# Editing a nanobody against BolA-like protein

Target, BolA-like protein: MSMNADDLIAFLQTHFPDAFIQAANQGTKFDVRVVDASFEGKRAVQRQQTVYALVNDKIASGDIHALNIQALTPAEWDVQSQG

Starting nanobody, numbered sequentially along the chain: EVQLLESGGGEVQPGGSLRLSCAASGFTVRYAYMSWYRQAPGKQREWVSTIYMSGATEYAESVKGRFTISRDNAKNTLYLQMSSLRAEDTAVYYCAAKIFSLSGGPGLGLEPPMYWGQGTLVTVKP

Modelled complex:
Amino acid sequence: MSMNADDLIAFLQTHFPDAFIQAANQGTKFDVRVVDASFEGKRAVQRQQTVYALVNDKIASGDIHALNIQALTPAEWDVQSQG
Amino acid sequence: EVQLLESGGGEVQPGGSLRLSCAASGFTVRYAYMSWYRQAPGKQREWVSTIYMSGATEYAESVKGRFTISRDNAKNTLYLQMSSLRAEDTAVYYCAAKIFSLSGGPGLGLEPPMYWGQGTLVTVKP
């Protein structure tokens, strides 16, 4: 059975238990947003590498072919979502 | 199914206090924007307060310093602590939630819907 956005959300939730996580996929191409307080004080590259490290085996297996990551703090989410 | 159930309304003398509760089910309060609104007889529904995902809060000017919004994430419940109540605070108070979709991403579609409770009546005696 192919992995979908809900599967990726559930997987990432186990590693970010207090995060708000959104995802969408088209086949093996995924977009993911992780909103978590642990990203405070981290630059974008550091945040993306944290998420990539968690899914590296899914990339190696072919479940994920392309992955776009947006990693935000809750405060950054609130600024973006108050429009 | 999303449900919002308000309680804690009643009659109170001027200067009194009440605590409203809103028990939520079908979504996680922590990840929603949770708000209180009120509607006095013959008036439009007006915004009272919001608590955001970060825990940041905002208040209408008319209630600042008297009302405190809070949430208990373990109980999935929103609160409004009202103090120094005045006759003009008499209204039906509504719990409201803006619930963000998990799938489909935030840039893909419609603004998240607003869900409403049934309301709880607060009467501040003249």
């Amino acid at each position: 059975m192919s992995m979908n956005a809900d599967d990726l959300i559930a997987f990432l939730q186990t590693h970010f238990p207090d995060a708000f996580i959104q995802a969408a996929n088209q086949g093996t191409k995924f977009d993911v947003r992780v909103v978590d307080a642990s990203f405070e004080g981290k630059r974008a590259v550091q945040r993306q590498q944290t998420v990539y490290a968690l899914v590296n085996d899914k990339i190696a297996s072919g479940d994920i072919h392309a992955l776009n990551i947006q990693a935000l703090t809750p405060a950054e989410w609130d600024v973006q979502s108050q429009g | 199914e999303v449900q919002l159930l308000e309680s804690g309304g009643g009659e109170v003398q001027p200067g009194g206090s009440l605590r409203l509760s809103c028990a939520a089910s079908g979504f996680t309060v922590r990840y929603a924007y949770m708000s209180w609104y009120r509607q006095a007889p013959g008036k439009q529904r007006e915004w009272v307060s919001t608590i955001y995902m970060s825990g940041a809060t905002e208040y209408a000017e008319s209630v600042k310093g008297r009302f405190t919004i809070s949430r208990d994430n373990a109980k999935n419940t929103l609160y409004l602590q009202m103090s120094s109540l005045r006759a003009e605070d008499t209204a039906v108070y509504y719990c409201a939630a803006k619930i963000f979709s998990l799938s489909g991403g935030p840039g893909l579609g419609l603004e998240p819907p607003m869900y409403w409770g049934q309301g709880t009546l607060v009467t501040v005696k003249p």

All structures and binding effects here are computational predictions, not experimental measurements.

## 1. Y52I and P106H

Making Y52I in CDR2 and P106H in CDR3 leaves predicted affinity about the same, and the starting design stays. Isoleucine lies against target D78 and Q82 just as tyrosine does, suggesting that this contact needs no aromatic ring. Neither proline nor histidine at binder position 106 holds a steady contact with the target.

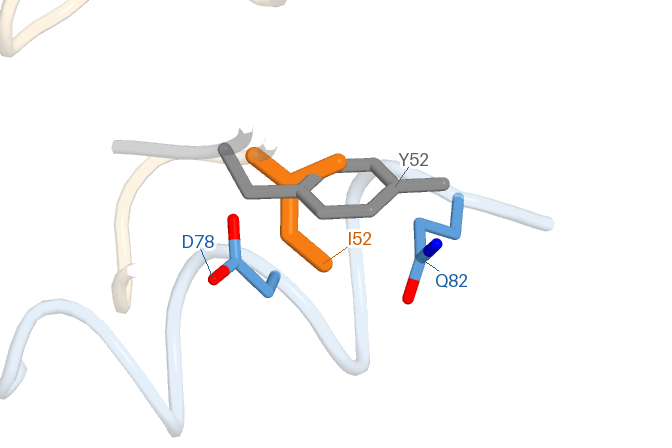
Y52I, with the old side chain in gray, the new one in orange and target D78 and Q82 in blue. The close-ups each come from a single predicted structure, whose polar contacts are dashed; the text follows the consensus of the predictions, so the two can differ.

## 2. Y33N and S103M

With Y33N in CDR1 and S103M in CDR3, the design is a poorer predicted binder than the start. Binder Y33 rests against target W77, D78 and S81 and hydrogen-bonds to D78, while binder S103 hydrogen-bonds to target D6. The edited nanobody cannot be placed reliably. Asparagine lacks the ring and methionine the hydroxyl, so either loss could matter.

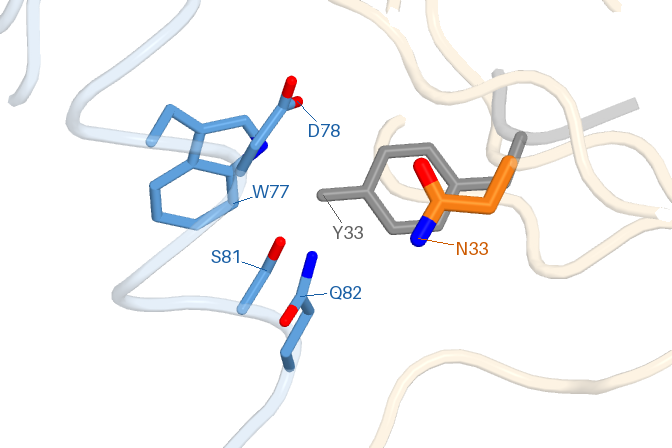
Y33N beside target W77, D78, S81 and Q82.

## 3. F100Y

The predicted effect of F100Y in CDR3 is negative. In the starting design, binder F100 nestles against target F20, W77 and S81. Tyrosine adds only a hydroxyl, which may be costly to bury beside two aromatic side chains, although the new pose is too uncertain to confirm this.

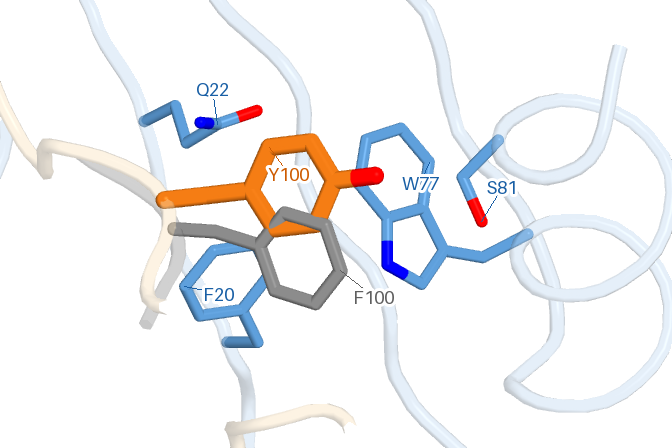
F100Y with target F20, Q22, W77 and S81.

## 4. R30Y, Y31T and L102F

Combining R30Y, Y31T and L102F lowers predicted affinity from the start. Binder R30 forms a salt bridge with target D18, and binder Y31 covers target D18, A19 and F20, hydrogen-bonding to the backbone of the first two. Binder L102 touches target F20 and pairs backbones with A23. Tyrosine cannot keep the salt bridge, but no dependable pose emerges and the three effects cannot be separated.

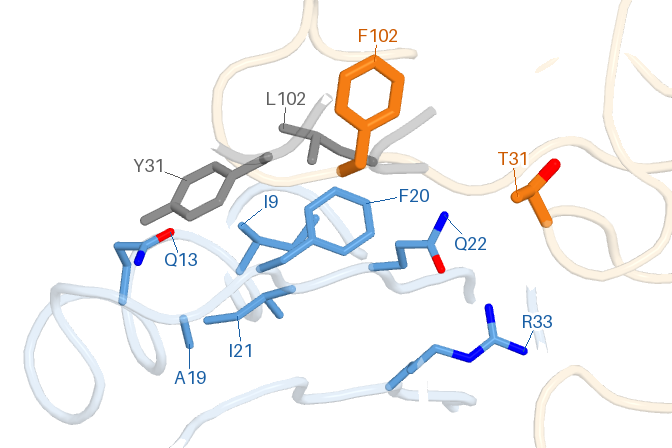
L102F and Y31T with target residues including A19, F20, I21 and Q22.

## 5. Y52S and G104F

The design with Y52S and G104F is predicted to bind far worse than the start, and its position on the target is unresolved. Serine offers much less surface than tyrosine to target D78 and Q82. Binder G104 only grazes target A23 and A24, so phenylalanine might crowd that spot or restrict a loop shape that glycine allows.

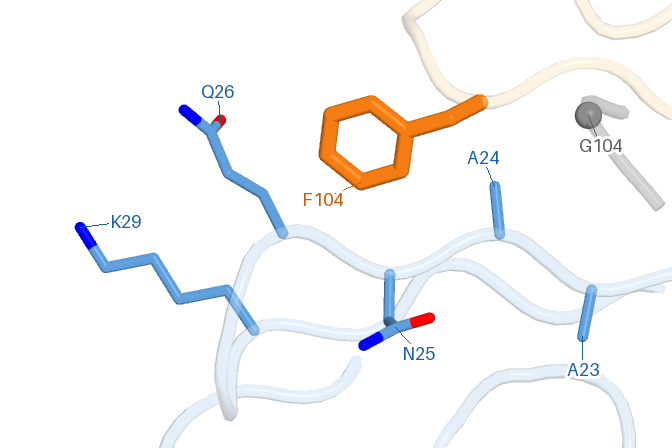
G104F, laid onto the earlier design's pose, with target A23, A24, N25, Q26 and K29.

## 6. Y52K and A56S

The modelled interface improves with Y52K and A56S, making this the best design so far. Lysine keeps the contact with target D78 and gives up Q82, while binder position 56 has no steady contact before or after. A positive charge near the aspartate plausibly helps, though no salt bridge appears and neither edit is isolated. Elsewhere, binder P106 reaches target D31, binder Y33 and F100 leave target S81, and binder S103 loses its bond to target D6.

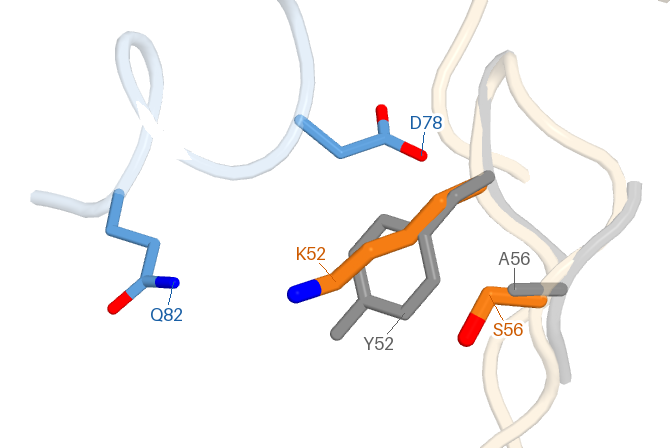
Y52K and A56S with target D78 and Q82.

## 7. K52R

K52R gives a poorer predicted binder than design 6, so lysine stays. Arginine still lies against target D78 and also reaches G83, hydrogen-bonding to its backbone. The added contacts do not explain the decline, but the comparison suggests that positive charge is not all that matters here.

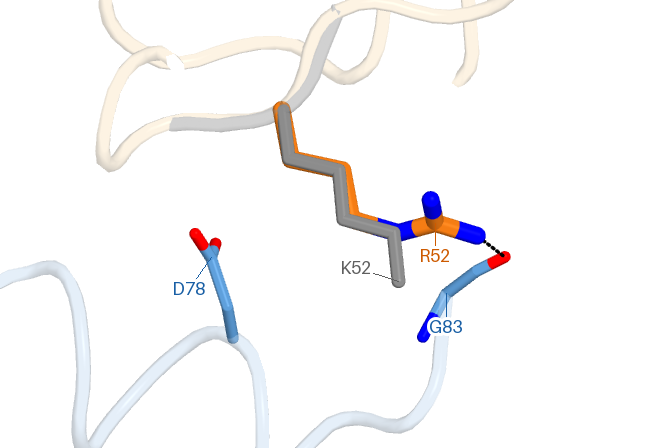
K52R beside target D78 and G83.

## 8. L102Q

Predicted affinity is higher with L102Q, and the edit is carried forward. Glutamine preserves leucine's contact with target F20 and the backbone pairing with A23, then adds a hydrogen bond to the backbone of target I21. It seems to suit this strand because its methylenes can lie against a ring while its amide meets a backbone polar group. Binder S103 also regains its bond to target D6.

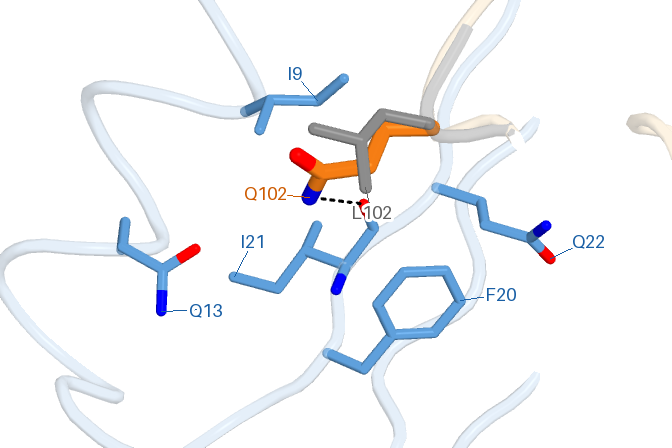
L102Q with target I9, Q13, F20, I21 and Q22.

## 9. P113K

Adding P113K in CDR3 yields a better predicted binder, now the best design so far. Neither residue contacts the target steadily, yet binder F100 regains target S81 and binder L108 gains target V32. The effect is probably indirect: removing proline's backbone constraint may let the loop settle differently, though the added charge could also contribute.

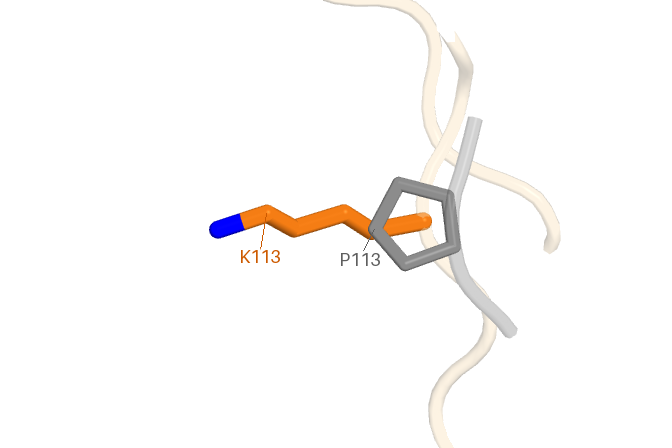
P113K, with no target residue close enough to be drawn.

## 10. K52S and S54Y

With K52S and S54Y, the modelled interface deteriorates sharply from design 9. Binder S52 scarcely reaches target D78, and binder position 54 loses both its side-chain and backbone hydrogen bonds to that aspartate. The new tyrosine instead bonds to the backbones of target F20 and V35 and leans on V35 and P74. Binder Y31 also loses contacts with target D18 and A19. The new bonds apparently cannot make up for loosening both loops.

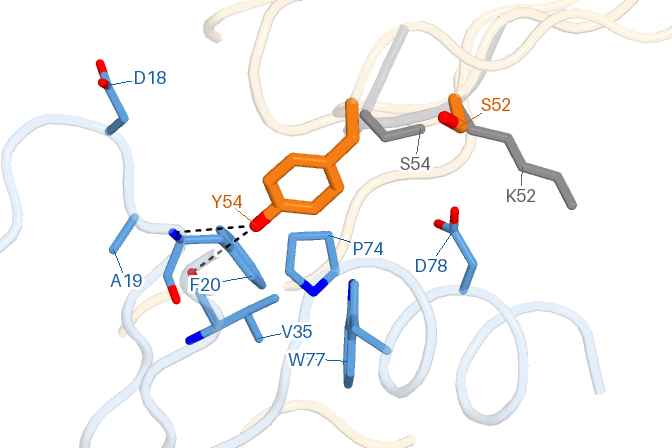
S54Y and K52S, with the old binder laid onto the new pose, near target F20, V35, P74 and D78.

## 11. Q102L

The reversion Q102L has a negative predicted effect on design 9. Leucine retains the contact with target F20 and the backbone pairing with A23, but its side chain cannot bond to the I21 backbone. This mirrors design 8 and supports a role for the amide, whose loss is not offset by a new hydrogen bond from binder Y33 to target S81.

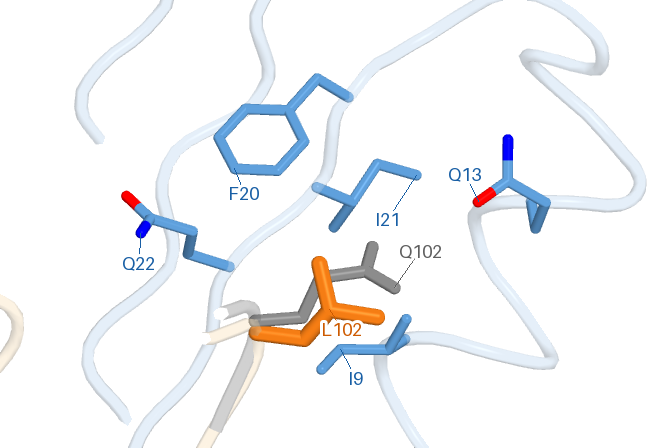
Q102L with target I9, Q13, F20, I21 and Q22.

## 12. Y31D and S54Q

Y31D and S54Q together are predicted to make design 9 bind worse. The nanobody adopts a different pose: its new aspartate bonds to target Q22, abandoning D18, A19 and F20. Its new glutamine touches target Q70 and bonds to the I69 backbone, away from P74, A75 and D78. Repulsion from target D18 or a poor fit of the longer side chain beside D78 could drive the move.

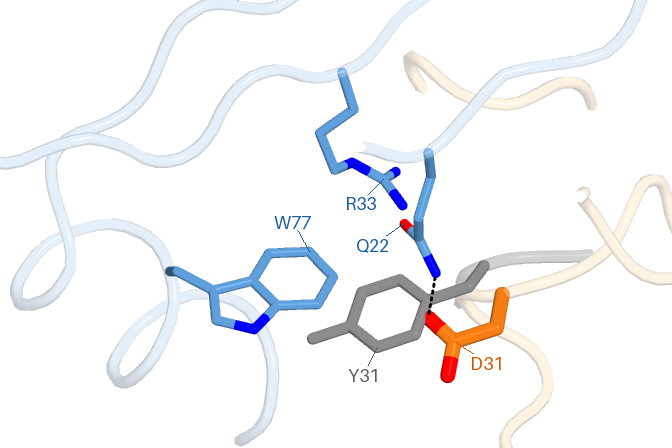
Y31D, with the old binder laid onto the new pose, near target Q22, R33 and W77.

## 13. Q102S

Predicted affinity is far lower with Q102S than in design 9. The backbone pairing with target A23 survives, but serine reaches neither the F20 side chain nor the I21 backbone. Leucine, which keeps the F20 contact, costs less, suggesting that side-chain length and nonpolar surface matter here alongside hydrogen bonding.

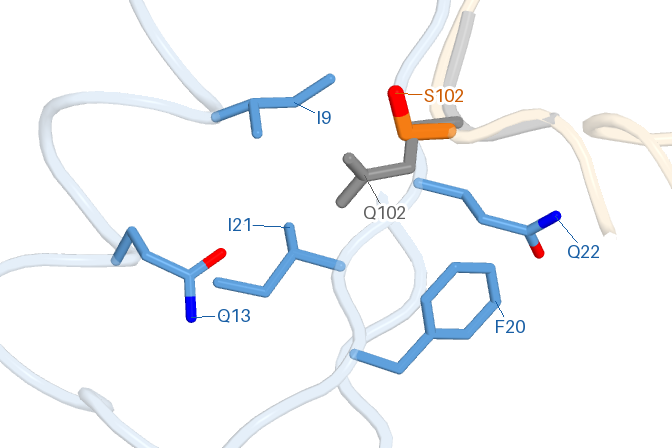
Q102S with target I9, Q13, F20, I21 and Q22.

## 14. F100L

F100L makes a much poorer predicted binder than design 9. Leucine still meets target F20 and W77 but misses S81, while binder M53 loses target V35 and binder S54 loses target A75. Taken with F100Y, this suggests that the aromatic patch prefers a flat ring without a polar tip, and that a poor fit here spreads to CDR2.

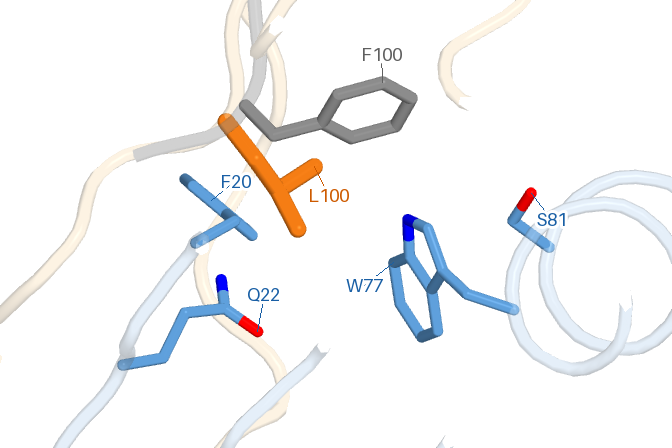
F100L with target F20, Q22, W77 and S81.

## 15. R30G, S101N and L108R

The modelled interface deteriorates when design 9 takes R30G, S101N and L108R. Glycine gives up the salt bridge to target D18, while asparagine keeps the backbone bond to target Q22. Binder L108 spreads across target Q22, A23, D31, V32 and R33, with a backbone bond to R33, whereas arginine touches only A24. The lost salt bridge and the lost cover over the strands are both plausible causes.

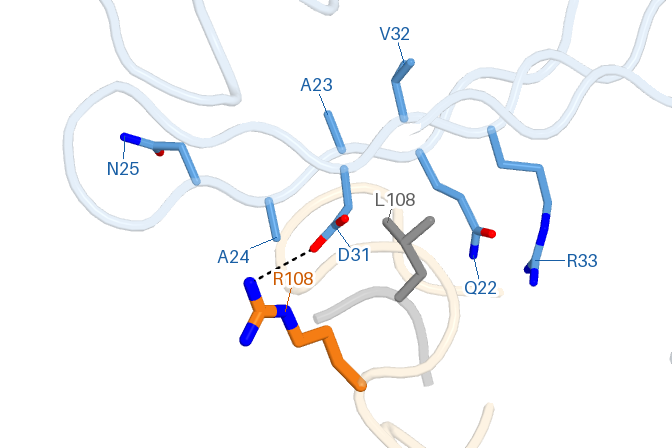
L108R with target residues including Q22, A24, D31, V32 and R33.

## 16. Y31V, K52H and S101Y

The combined predicted effect of Y31V, K52H and S101Y is negative, so design 9 stays. Valine keeps target F20 but drops tyrosine's contacts and bonds with D18 and A19. Histidine still touches target D78, though it is likely mostly uncharged. Binder Y101 keeps the backbone bond to target Q22, while binder L108 loses its bond to target R33. No single edit can be assigned the loss.

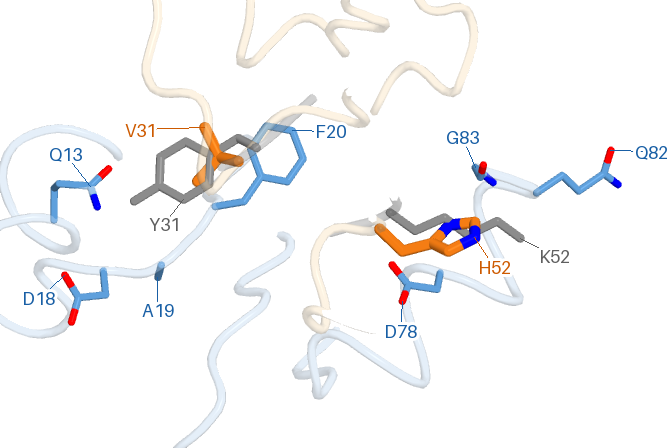
Y31V and K52H with target residues including D18, A19, F20 and D78.

## 17. S101D

With S101D alone, the nanobody is predicted to bind worse than design 9. The bond to target Q22 uses the binder's backbone and survives, but binder L108 again loses its bond to target R33. Aspartate may disturb the shape of CDR3. Binder Y33 gains a bond to target S81, as in several other poorer predicted binders, so that bond is no sign of improvement.

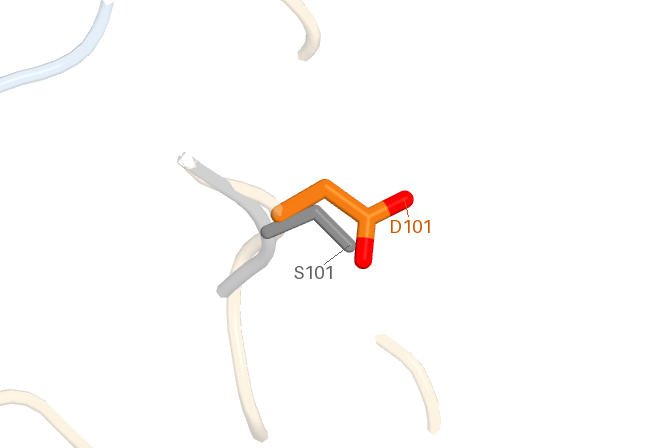
S101D, with no target residue near enough to be shown.

## 18. Y31N, Q102L and G109K

Y31N, Q102L and G109K together raise predicted affinity over design 9, giving the best design so far. Asparagine keeps only target F20, leucine trades target F20, I21 and A23 for Q22, and lysine, like glycine, has no steady partner.

The gains lie elsewhere. Binder R30 bonds to the backbone of target D18, binder L110 meets target W77, and the backbone bond to target Q22 passes from binder S101 to F100. Contacts of binder F100 with target S81 and binder S103 with target D6 disappear. CDR3 appears to reseat, which could explain why Q102L is tolerated here despite design 11, but the credit belongs to the combination.

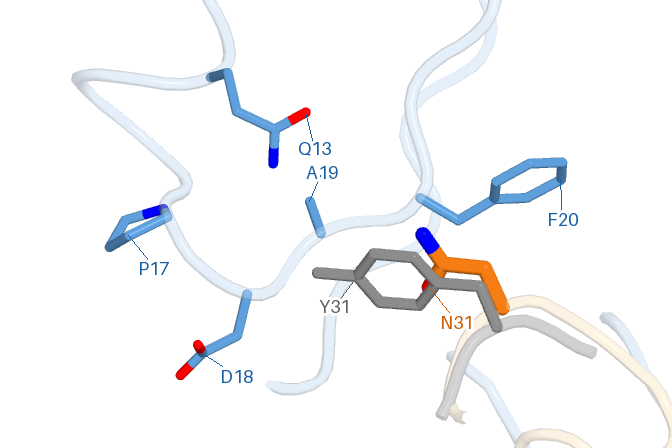
Y31N with target Q13, P17, D18, A19 and F20.

## 19. L110F

L110F is a poorer predicted binder than design 18. Phenylalanine keeps leucine's contact with target W77 and adds S81, while binder F100 gains target S81 but loses F20. The larger ring may push F100 off its aromatic partner, an apparently poor exchange.

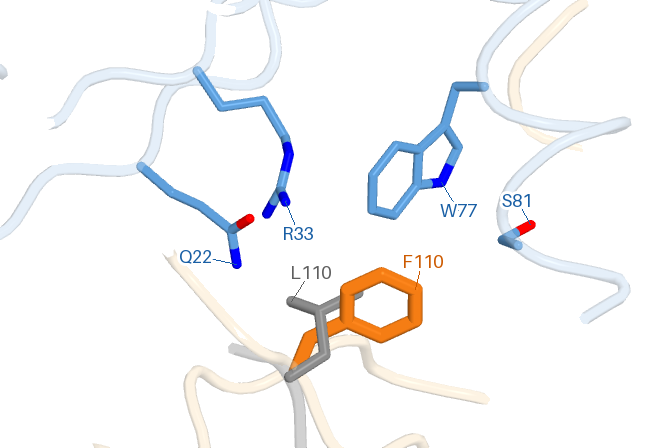
L110F with target Q22, R33, W77 and S81.

## The final design

Design 18 is the best overall, with a confidently modelled interface, and is predicted to bind far better than the start. It carries Y31N, Y52K, A56S, G109K and P113K, with position 102 back at leucine.

Final sequence: EVQLLESGGGEVQPGGSLRLSCAASGFTVRNAYMSWYRQAPGKQREWVSTIKMSGSTEYAESVKGRFTISRDNAKNTLYLQMSSLRAEDTAVYYCAAKIFSLSGGPGLKLEPKMYWGQGTLVTVKP

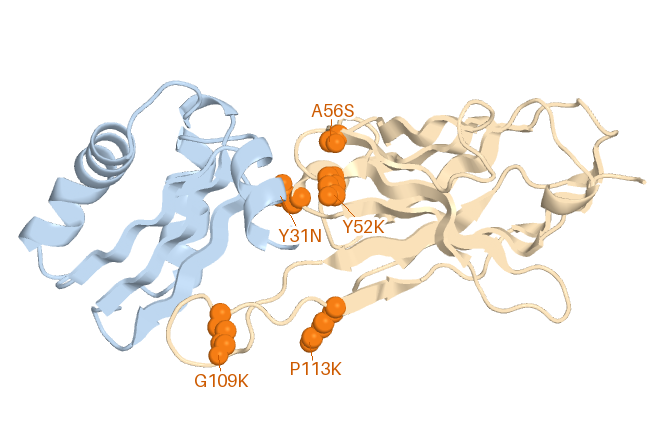
The final complex, with the target pale blue, the binder pale orange and side chains that differ from the start as orange spheres.

## What this target wants from a binder

The predictions favor nonpolar cover for target F20 and W77, supplied by binder F100, M53, Y33 and L110. Shape matters: phenylalanine is preferred to leucine or tyrosine at 100, but leucine to phenylalanine at 110. Binder L108 extends the cover to the target strand at D31 to R33.

Around the target's aspartates, the predictions favor hydrogen-bond donors and positive charge. Target D78 takes bonds from binder Y33, the small S54 and the CDR2 backbone, with lysine preferred to arginine at binder position 52. Target D18 pairs with binder R30. Support for binder positions 30, 33, 54 and 108 comes from contacts and combined edits, and for M53 from contacts alone.

Other preferences depend on context. Glutamine is favored at binder position 102 while it lies along target F20 to A23, but leucine serves alongside binder N31 and K109. Positions without direct contact, such as 113, can also shift predicted affinity.

The predictions disfavor aspartate at binder position 101, serine at 102, and combinations that enlarge S54 or remove R30 or Y33. Extra contacts at target S81 or G83 are not worth pursuing at the expense of the modelled hold on F20, W77 and D78.